# Editing a minibinder against a GatB/YqeY domain-containing protein

The target is a GatB/YqeY domain-containing protein from Anaerolineae.

Target sequence: MSVKDTLEAALKQAMRDKDEMKRNSLRLALSTMKLAEVDAGKELDDLAVFALLQKEIKTKEETIAEAIKGGRNEMAASLQPEIDFLKEFLPKELSDSELSDLVKLAIQETGAQTIKEMGKVMKIAIDKAAGQASNDRISKIVKEILTTEK

Starting binder: EPITMEGWSPEDAAEYAAAVFGVREEDARRVYEEMVRESGPRVDLDRFEQRLEELLRRLERAR

Folding the sequences together gives this model.
Amino acid sequence: MSVKDTLEAALKQAMRDKDEMKRNSLRLALSTMKLAEVDAGKELDDLAVFALLQKEIKTKEETIAEAIKGGRNEMAASLQPEIDFLKEFLPKELSDSELSDLVKLAIQETGAQTIKEMGKVMKIAIDKAAGQASNDRISKIVKEILTTEK
Amino acid sequence: EPITMEGWSPEDAAEYAAAVFGVREEDARRVYEEMVRESGPRVDLDRFEQRLEELLRRLERAR
Repeated sequence: MSVKDTLEAALKQAMRDKDEMKRNSLRLALSTMKLAEVDAGKELDDLAVFALLQKEIKTKEETIAEAIKGGRNEMAASLQPEIDFLKEFLPKELSDSELSDLVKLAIQETGAQTIKEMGKVMKIAIDKAAGQASNDRISKIVKEILTTEK
Repeated sequence: EPITMEGWSPEDAAEYAAAVFGVREEDARRVYEEMVRESGPRVDLDRFEQRLEELLRRLERAR
């Protein structure tokens, strides 16, 4: 059962439960996936679905940060449950140690030595991570290693 | 310590942007080339990233 199928089933359950937060979150996520499928000309695989979920989570985290800066703590608090809910559809997250080891392997495979080669490293690292780390988290570690000689 | 993009090709910038921000390479290349026109070849990576985040926000609003 694909992650997309799981999301669709969860939407049906949220509609039966009349859970507006879950329903709205799932409708937005599935709509975003549909648009991406149209643009790509094919159905998204699970890895692409994970990437879209992680991007949506990042957007909500940025909104929380802006709301806190603007003194809207109540708005920020209402968004955290949405983030927590979307994370339920992602695979178990890698530890910092596991992710660091994975990134080092990706660097070795590409032979990358400088940050301008980061795009090549990221492609391999994202594939190895298989949705177990956000692109942001992966990119921070890659950037640190490629800008530090030891 | 600021990272400059001096010596990066447009392809390097595009691959970086696509990998880190998920923008289309064509869009990232255009942003990079605009920044080089504005300020010369010594583009700060942080400034490039800020432009890419702004681009993503504009694209989300247009949907």

Every structure here is a prediction, and every binding outcome is computed from those structures, not measured.

## 1. E60L

The E60L mutant is level by the score with its parent, the starting design. Position 60, in the binder's third helix, makes no steady target contact as either glutamate or leucine. A salt bridge appears between binder Arg63 and target Glu56, with no evident benefit. The parent, always the best design so far, stays unchanged.

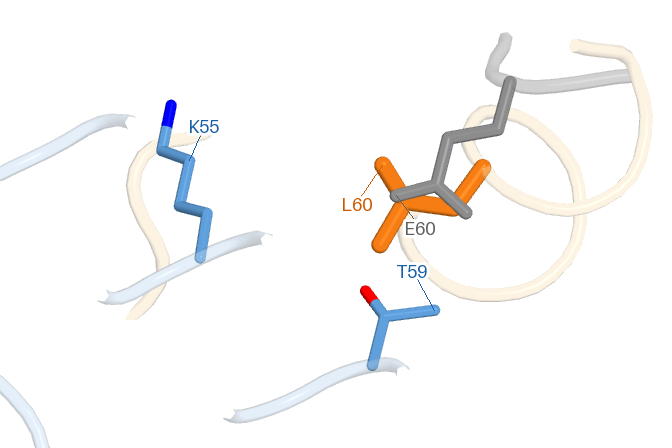
E60L is shown with the old side chain in gray, the new one in orange, and target Lys55 and Thr59 in blue. Only one of the repeated predictions is pictured each time, with dashes for its possible hydrogen bonds; the discussion ignores those that don't recur across predictions.

## 2. A19V

A19V is predicted to bind more weakly than the parent and is dropped. Ala19, in the binder's first helix, rests against target Met122. Valine adds two methyl groups, but the mutant cannot be placed confidently on the target, so there are no reliable contacts to explain the loss.

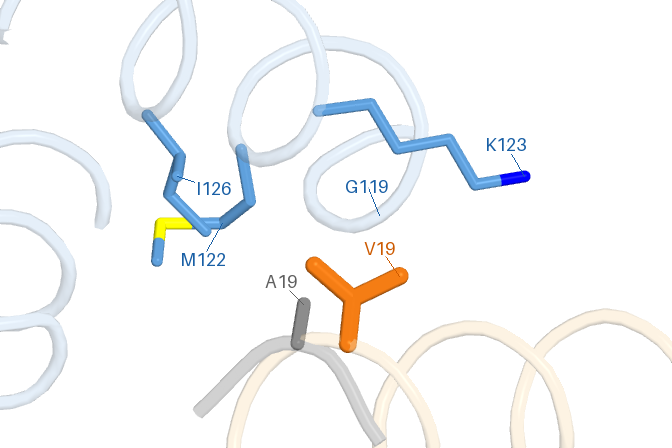
A19V is shown with target Gly119, Met122, Lys123 and Ile126.

## 3. L45M

L45M is superior by the score and becomes the parent. In the binder's third helix, Leu45 only grazes target Ile115, whereas Met45 packs against target Lys143. The longer, more flexible methionine may be better able to reach the hydrocarbon part of that lysine.

Other contacts change too. Binder Ile3 moves from target Ile115 to Lys143, and binder Glu15 gains packing against target Gly119 and a salt bridge to Lys123. Binder Asp12 leaves target Lys116, and binder Tyr16 loses its hydrogen bond to target Lys143.

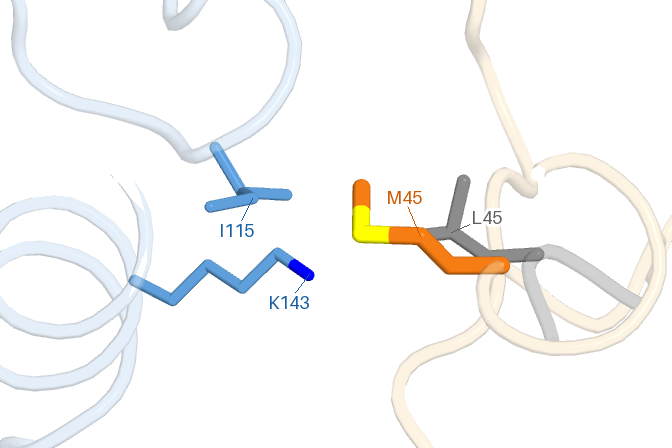
L45M is shown with target Ile115 and Lys143.

## 4. Y16I

With Y16I, predicted binding is far weaker, so the parent stands. Tyr16, in the binder's first helix, lies against target Met118, while the isoleucine mutant has no dependable pose. Aromatic rings pack well against methionine, and a shorter, branched side chain probably cannot supply the same broad surface.

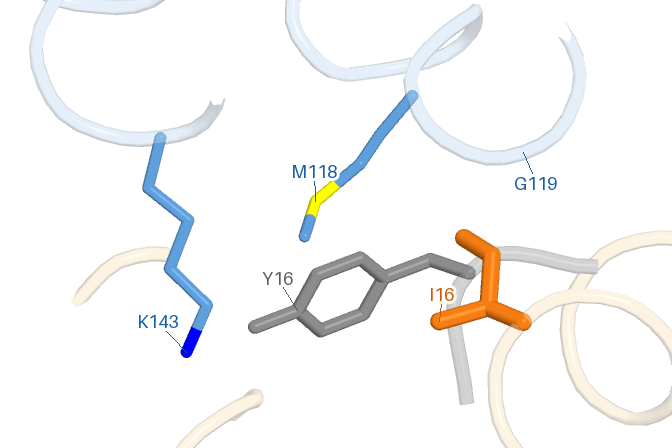
Y16I is shown with target Met118, Gly119 and Lys143.

## 5. E15L

E15L leaves the score about where it was and is not kept. Glu15, in the binder's first helix, touches target Gly119 and Lys123 and forms a salt bridge with that lysine. Leucine instead packs against target Gly119 and Lys120. The new nonpolar contact may roughly make up for the lost charge pair.

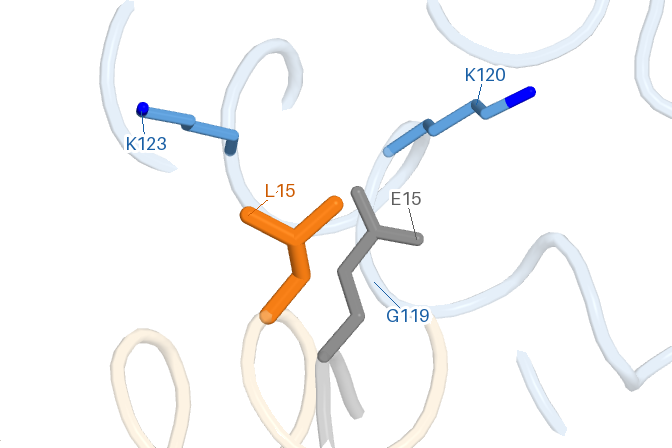
E15L is shown with target Gly119, Lys120 and Lys123.

## 6. A19V

A19V, now made on the parent carrying Met45, is predicted to bind more tightly and is carried forward. Binder Ala19 only brushes target Gly119, Met122, Lys123, Ile126 and Asn135. Valine settles against target Met122 and Lys123, apparently filling spare room. The gain comes despite losing a hydrogen bond from the backbone of binder Gly7 to target Lys116 and the salt bridge from binder Glu15 to target Lys123.

Mutant 2 differs from this one only at position 45, so the value of valine here depends on the rest of the binder.

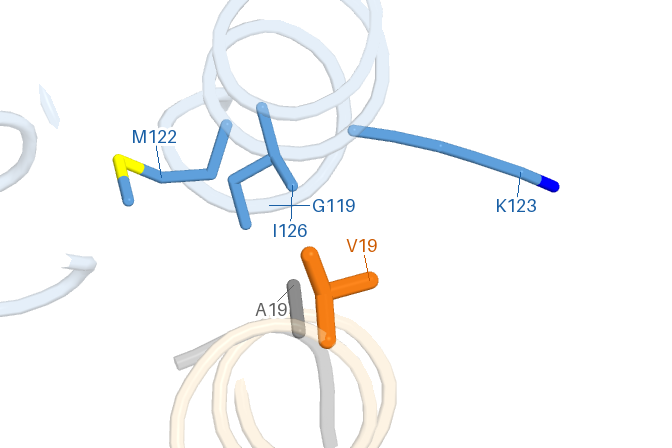
A19V is shown with target Gly119, Met122, Lys123 and Ile126.

## 7. W8Y

W8Y is far inferior by the score and is discarded. Trp8 sits in a binder loop and packs against Ile115 and Lys116 in a target loop. With tyrosine, the binder's placement becomes uncertain. A single ring may cover this patch less well than tryptophan's fused pair.

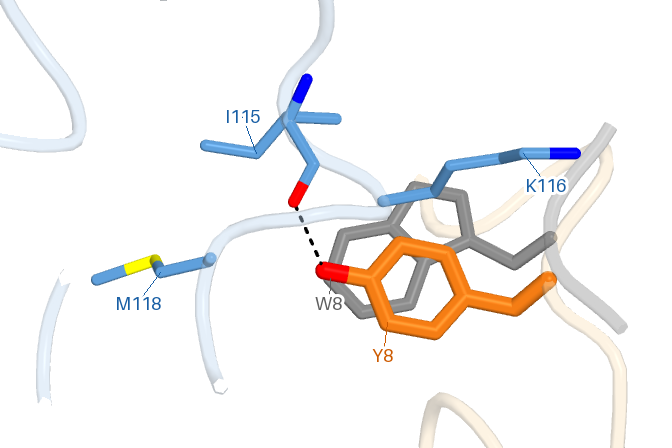
W8Y is shown with target Ile115, Lys116 and Met118.

## 8. Y16H

The Y16H mutant is predicted to bind far more weakly, and the parent stays. Binder Tyr16 contacts target Met118 and Gly119, but histidine yields no trustworthy model of the complex. Histidine is also aromatic, though smaller and more polar, which suggests that a ring alone is not enough here.

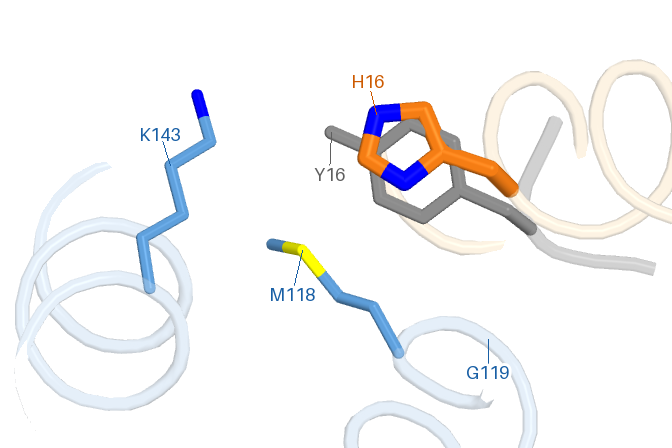
Y16H is shown with target Met118, Gly119 and Lys143.

## 9. V20H

By the score, V20H is superior, and it joins L45M and A19V in the parent. Val20, in the binder's first helix, packs against target Met122 and hydrogen-bonds through its backbone to target Asn135. Histidine keeps both contacts, adding packing against Asn135 and a hydrogen bond to target Asp136. Its polar ring seems suited to this boundary between nonpolar and polar surface.

Nearby, binder Glu15 regains its salt bridge to target Lys123, binder Tyr16 reaches target Met122, and the backbone of binder Val19 hydrogen-bonds to target Asn135.

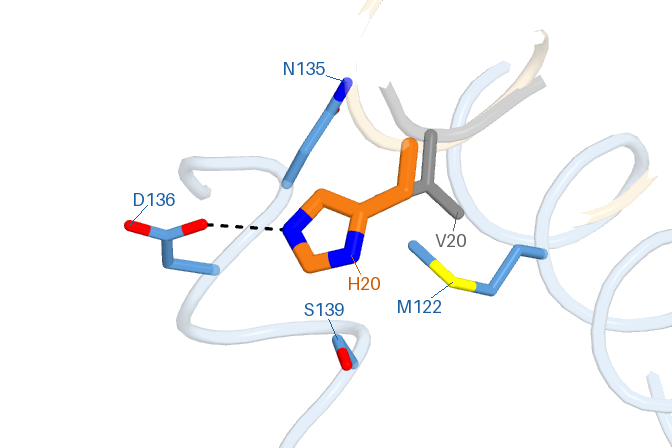
V20H is shown with target Met122, Asn135, Asp136 and Ser139.

## 10. W8Y

W8Y, repeated on the parent carrying His20, is again far inferior by the score and is dropped. This time binder Tyr8 has a defined position, packing against target Ile115 and Lys116 as tryptophan does and adding a hydrogen bond to the Ile115 backbone. These contacts do not explain the loss, though tryptophan's larger surface may matter more than the added bond.

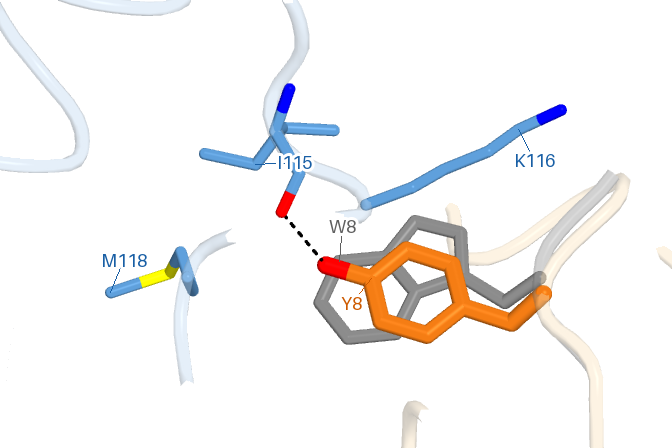
W8Y is shown with target Ile115, Lys116 and Met118.

## 11. H20R

H20R is predicted to bind far more weakly, so histidine stays. Binder Arg20 retains the packing against target Met122 and the backbone hydrogen bond to target Asn135. It also lies against target Asp136 and Ser139, forming a salt bridge with the first and a hydrogen bond with the second.

However, it no longer packs against Asn135, and it brings a positive charge close to target Lys143. Repulsion and the cost of ordering a long side chain may outweigh the new bonds.

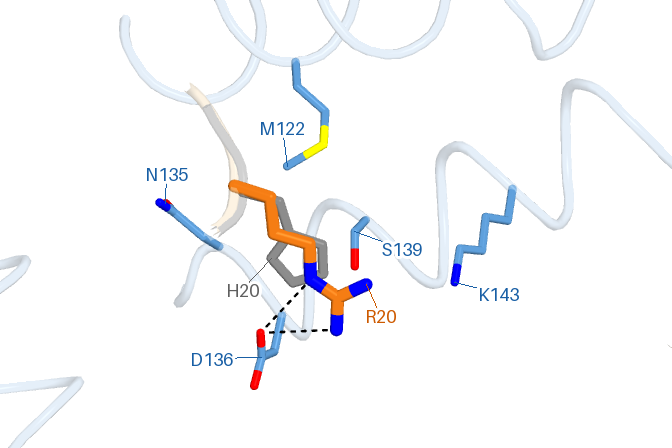
H20R is shown with target Met122, Asn135, Asp136, Ser139 and Lys143.

## 12. L56V

The L56V mutant roughly ties with the parent by the score and is not adopted. Leu56, in the binder's third helix, has no consistent target contact, and valine only skims target Lys55. Binder Arg57 gains a salt bridge to target Glu62, but these changes appear to count for little.

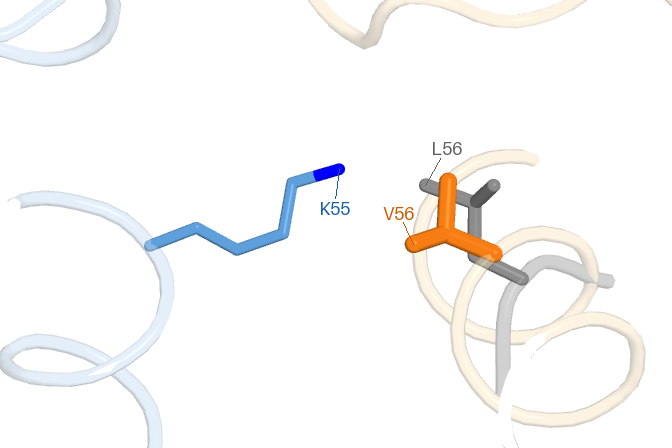
L56V is shown with target Lys55.

## 13. E53S

Predicted binding is essentially unchanged by E53S, and the parent stands. Glu53, in the binder's third helix, forms a salt bridge with target Lys58 but sits near the like charges of target Glu62 and Asp136. Serine removes both attraction and repulsion, touching Glu62 and hydrogen-bonding to it.

Elsewhere, binder Phe21 meets target Lys58 and binder Arg57 pairs with target Glu62. Target Lys55 trades a salt bridge with binder Glu60 for a hydrogen bond to the backbone of binder Gly22. The gains and losses plausibly cancel.

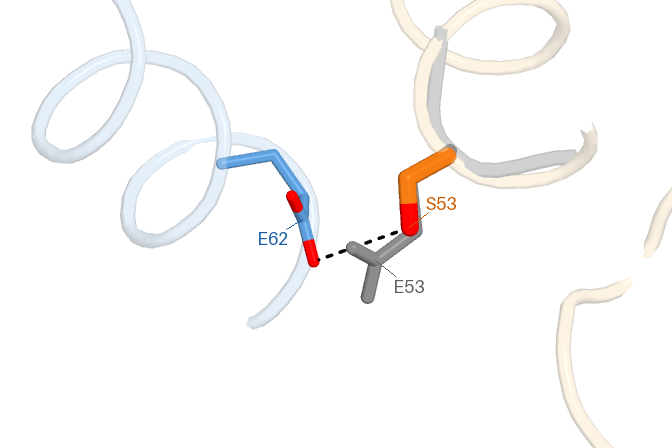
E53S is shown with target Glu62, with the old binder laid onto the new pose.

## 14. E49M

E49M is far inferior by the score and is set aside. Glu49, in the binder's third helix, forms a salt bridge with target Lys143, whereas methionine finds no lasting partner. Binder Asp46 pairs with that lysine instead, and binder Glu15 and His20 gain packing against target Lys123 and Asp136, respectively. The backbone hydrogen bond from binder Val19 to target Asn135 is lost. It seems to matter which position supplies the negative charge.

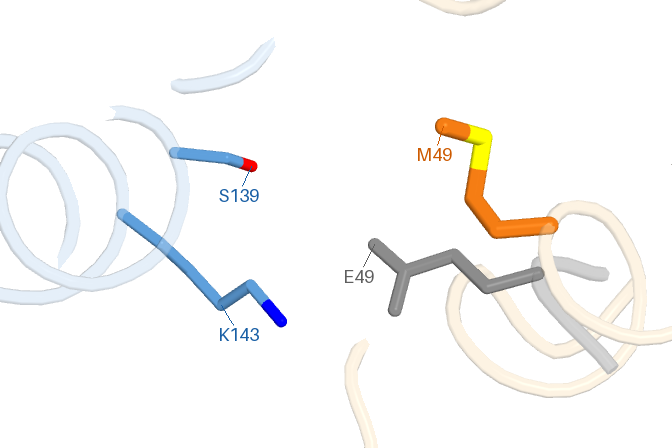
E49M is shown with target Ser139 and Lys143.

## 15. E15K

The E15K mutant is predicted to bind far more weakly and is rejected. In this parent, binder Glu15 rests against target Gly119 and forms salt bridges with target Lys120 and Lys123. Lysine holds no steady contact, the binder shifts, and its Val19 backbone loses the hydrogen bond to target Asn135. Since neutral leucine is tolerated on an earlier parent, repulsion from the two lysines is a likelier cause than lost salt bridges alone.

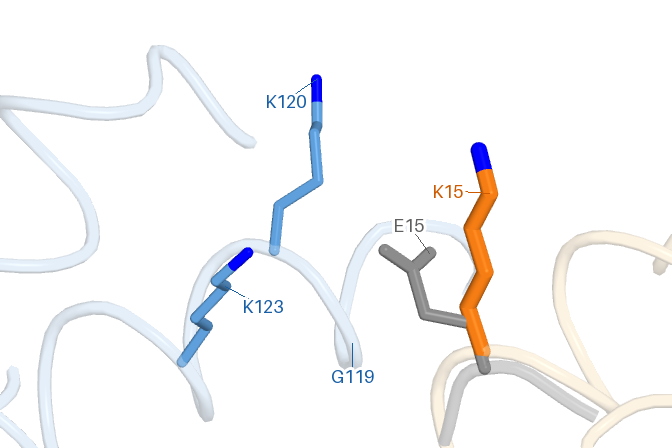
E15K is shown with target Gly119, Lys120 and Lys123.

## 16. Y16N

Y16N is inferior by the score, so tyrosine is retained. Binder Tyr16 spans target Met118 and Met122, while asparagine reaches only Met118. The salt bridge from binder Glu15 to target Lys123 also disappears. Together with the isoleucine and histidine mutants, this suggests that the methionine patch favors a large aromatic side chain.

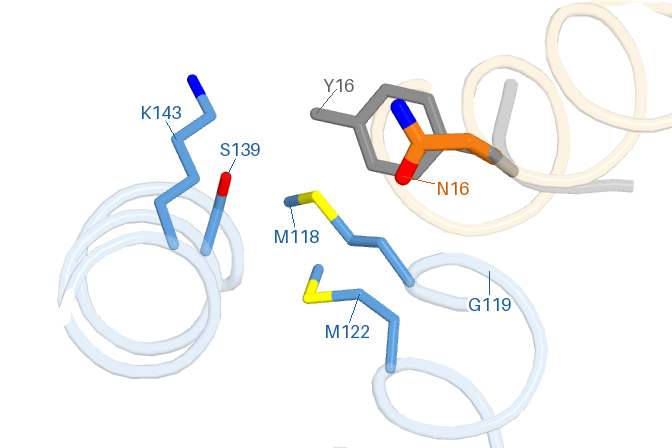
Y16N is shown with target Met118, Gly119, Met122, Ser139 and Lys143.

## 17. M45L

M45L restores the starting leucine and is predicted to bind far more weakly, leaving Met45 in the parent. Both side chains pack against target Lys143, so that contact alone does not explain the difference. Binder Val19 loses its backbone hydrogen bond to target Asn135, hinting that methionine helps seat the first helix. That would also fit the two different outcomes of A19V.

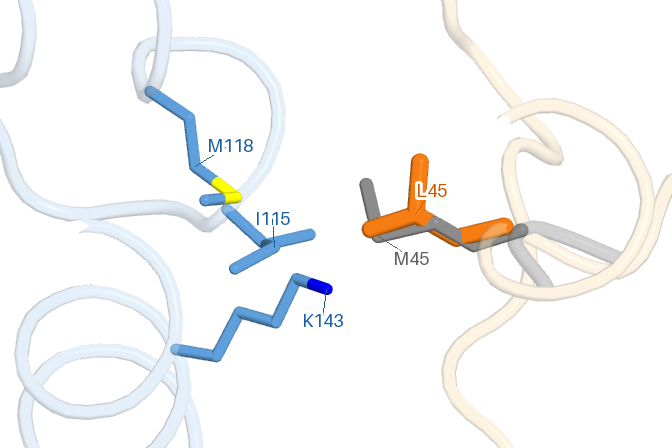
M45L is shown with target Ile115, Met118 and Lys143.

## 18. H20I

By the score, H20I is far inferior, and it is not kept. Binder His20 packs against target Met122 and Asn135, with a backbone hydrogen bond to Asn135 and a side-chain one to target Asp136. The mutant gives no reliable pose. Isoleucine's side chain cannot hydrogen-bond, but neither can the earlier valine's, so its shape may also be a poor fit.

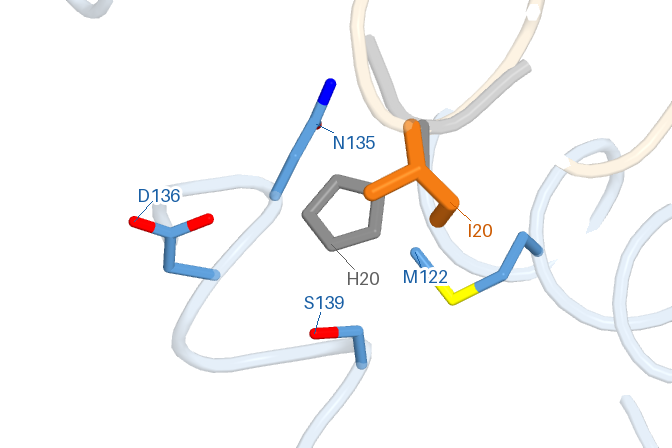
H20I is shown with target Met122, Asn135, Asp136 and Ser139.

## The final design and what the target favors

The best design is mutant 9, which carries L45M, A19V and V20H. It is far superior to the start by the score, and its interface is predicted with confidence.

Final binder: EPITMEGWSPEDAAEYAAVHFGVREEDARRVYEEMVRESGPRVDMDRFEQRLEELLRRLERAR

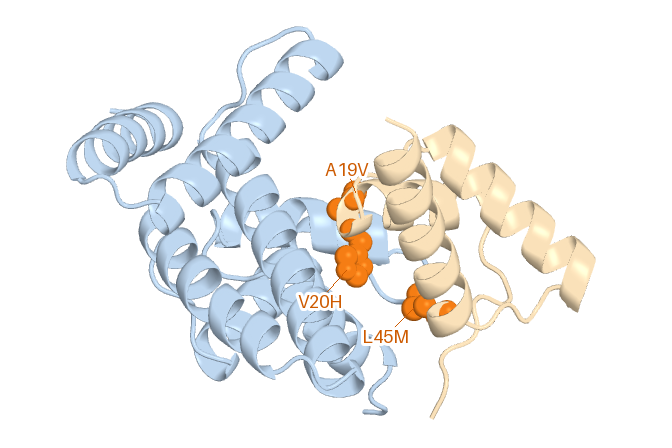
The whole final complex is shown with the target in pale blue, the binder in pale orange, and side chains that differ from the start as orange spheres.

The predictions favor a first helix that covers target Met118 and Met122, with a large aromatic at binder position 16 and valine at 19, provided methionine occupies 45. At binder position 20 they favor histidine, which combines packing with a hydrogen bond to target Asp136. At binder position 8, tryptophan is preferred against target Ile115 and Lys116.

Around this core, the predictions favor acidic side chains facing lysines. Binder Glu49 pairs with target Lys143, against which binder Met45 and Ile3 also pack. Binder Glu15 pairs with target Lys120 and Lys123, although leucine does about as well on an earlier parent. The edits tried at binder positions 53, 56 and 60 make little difference.

The predictions argue against smaller side chains at binder positions 8 and 16, positive charge at 15 or 20, isoleucine at 20, leucine at 45, and replacing the acid at 49 with methionine.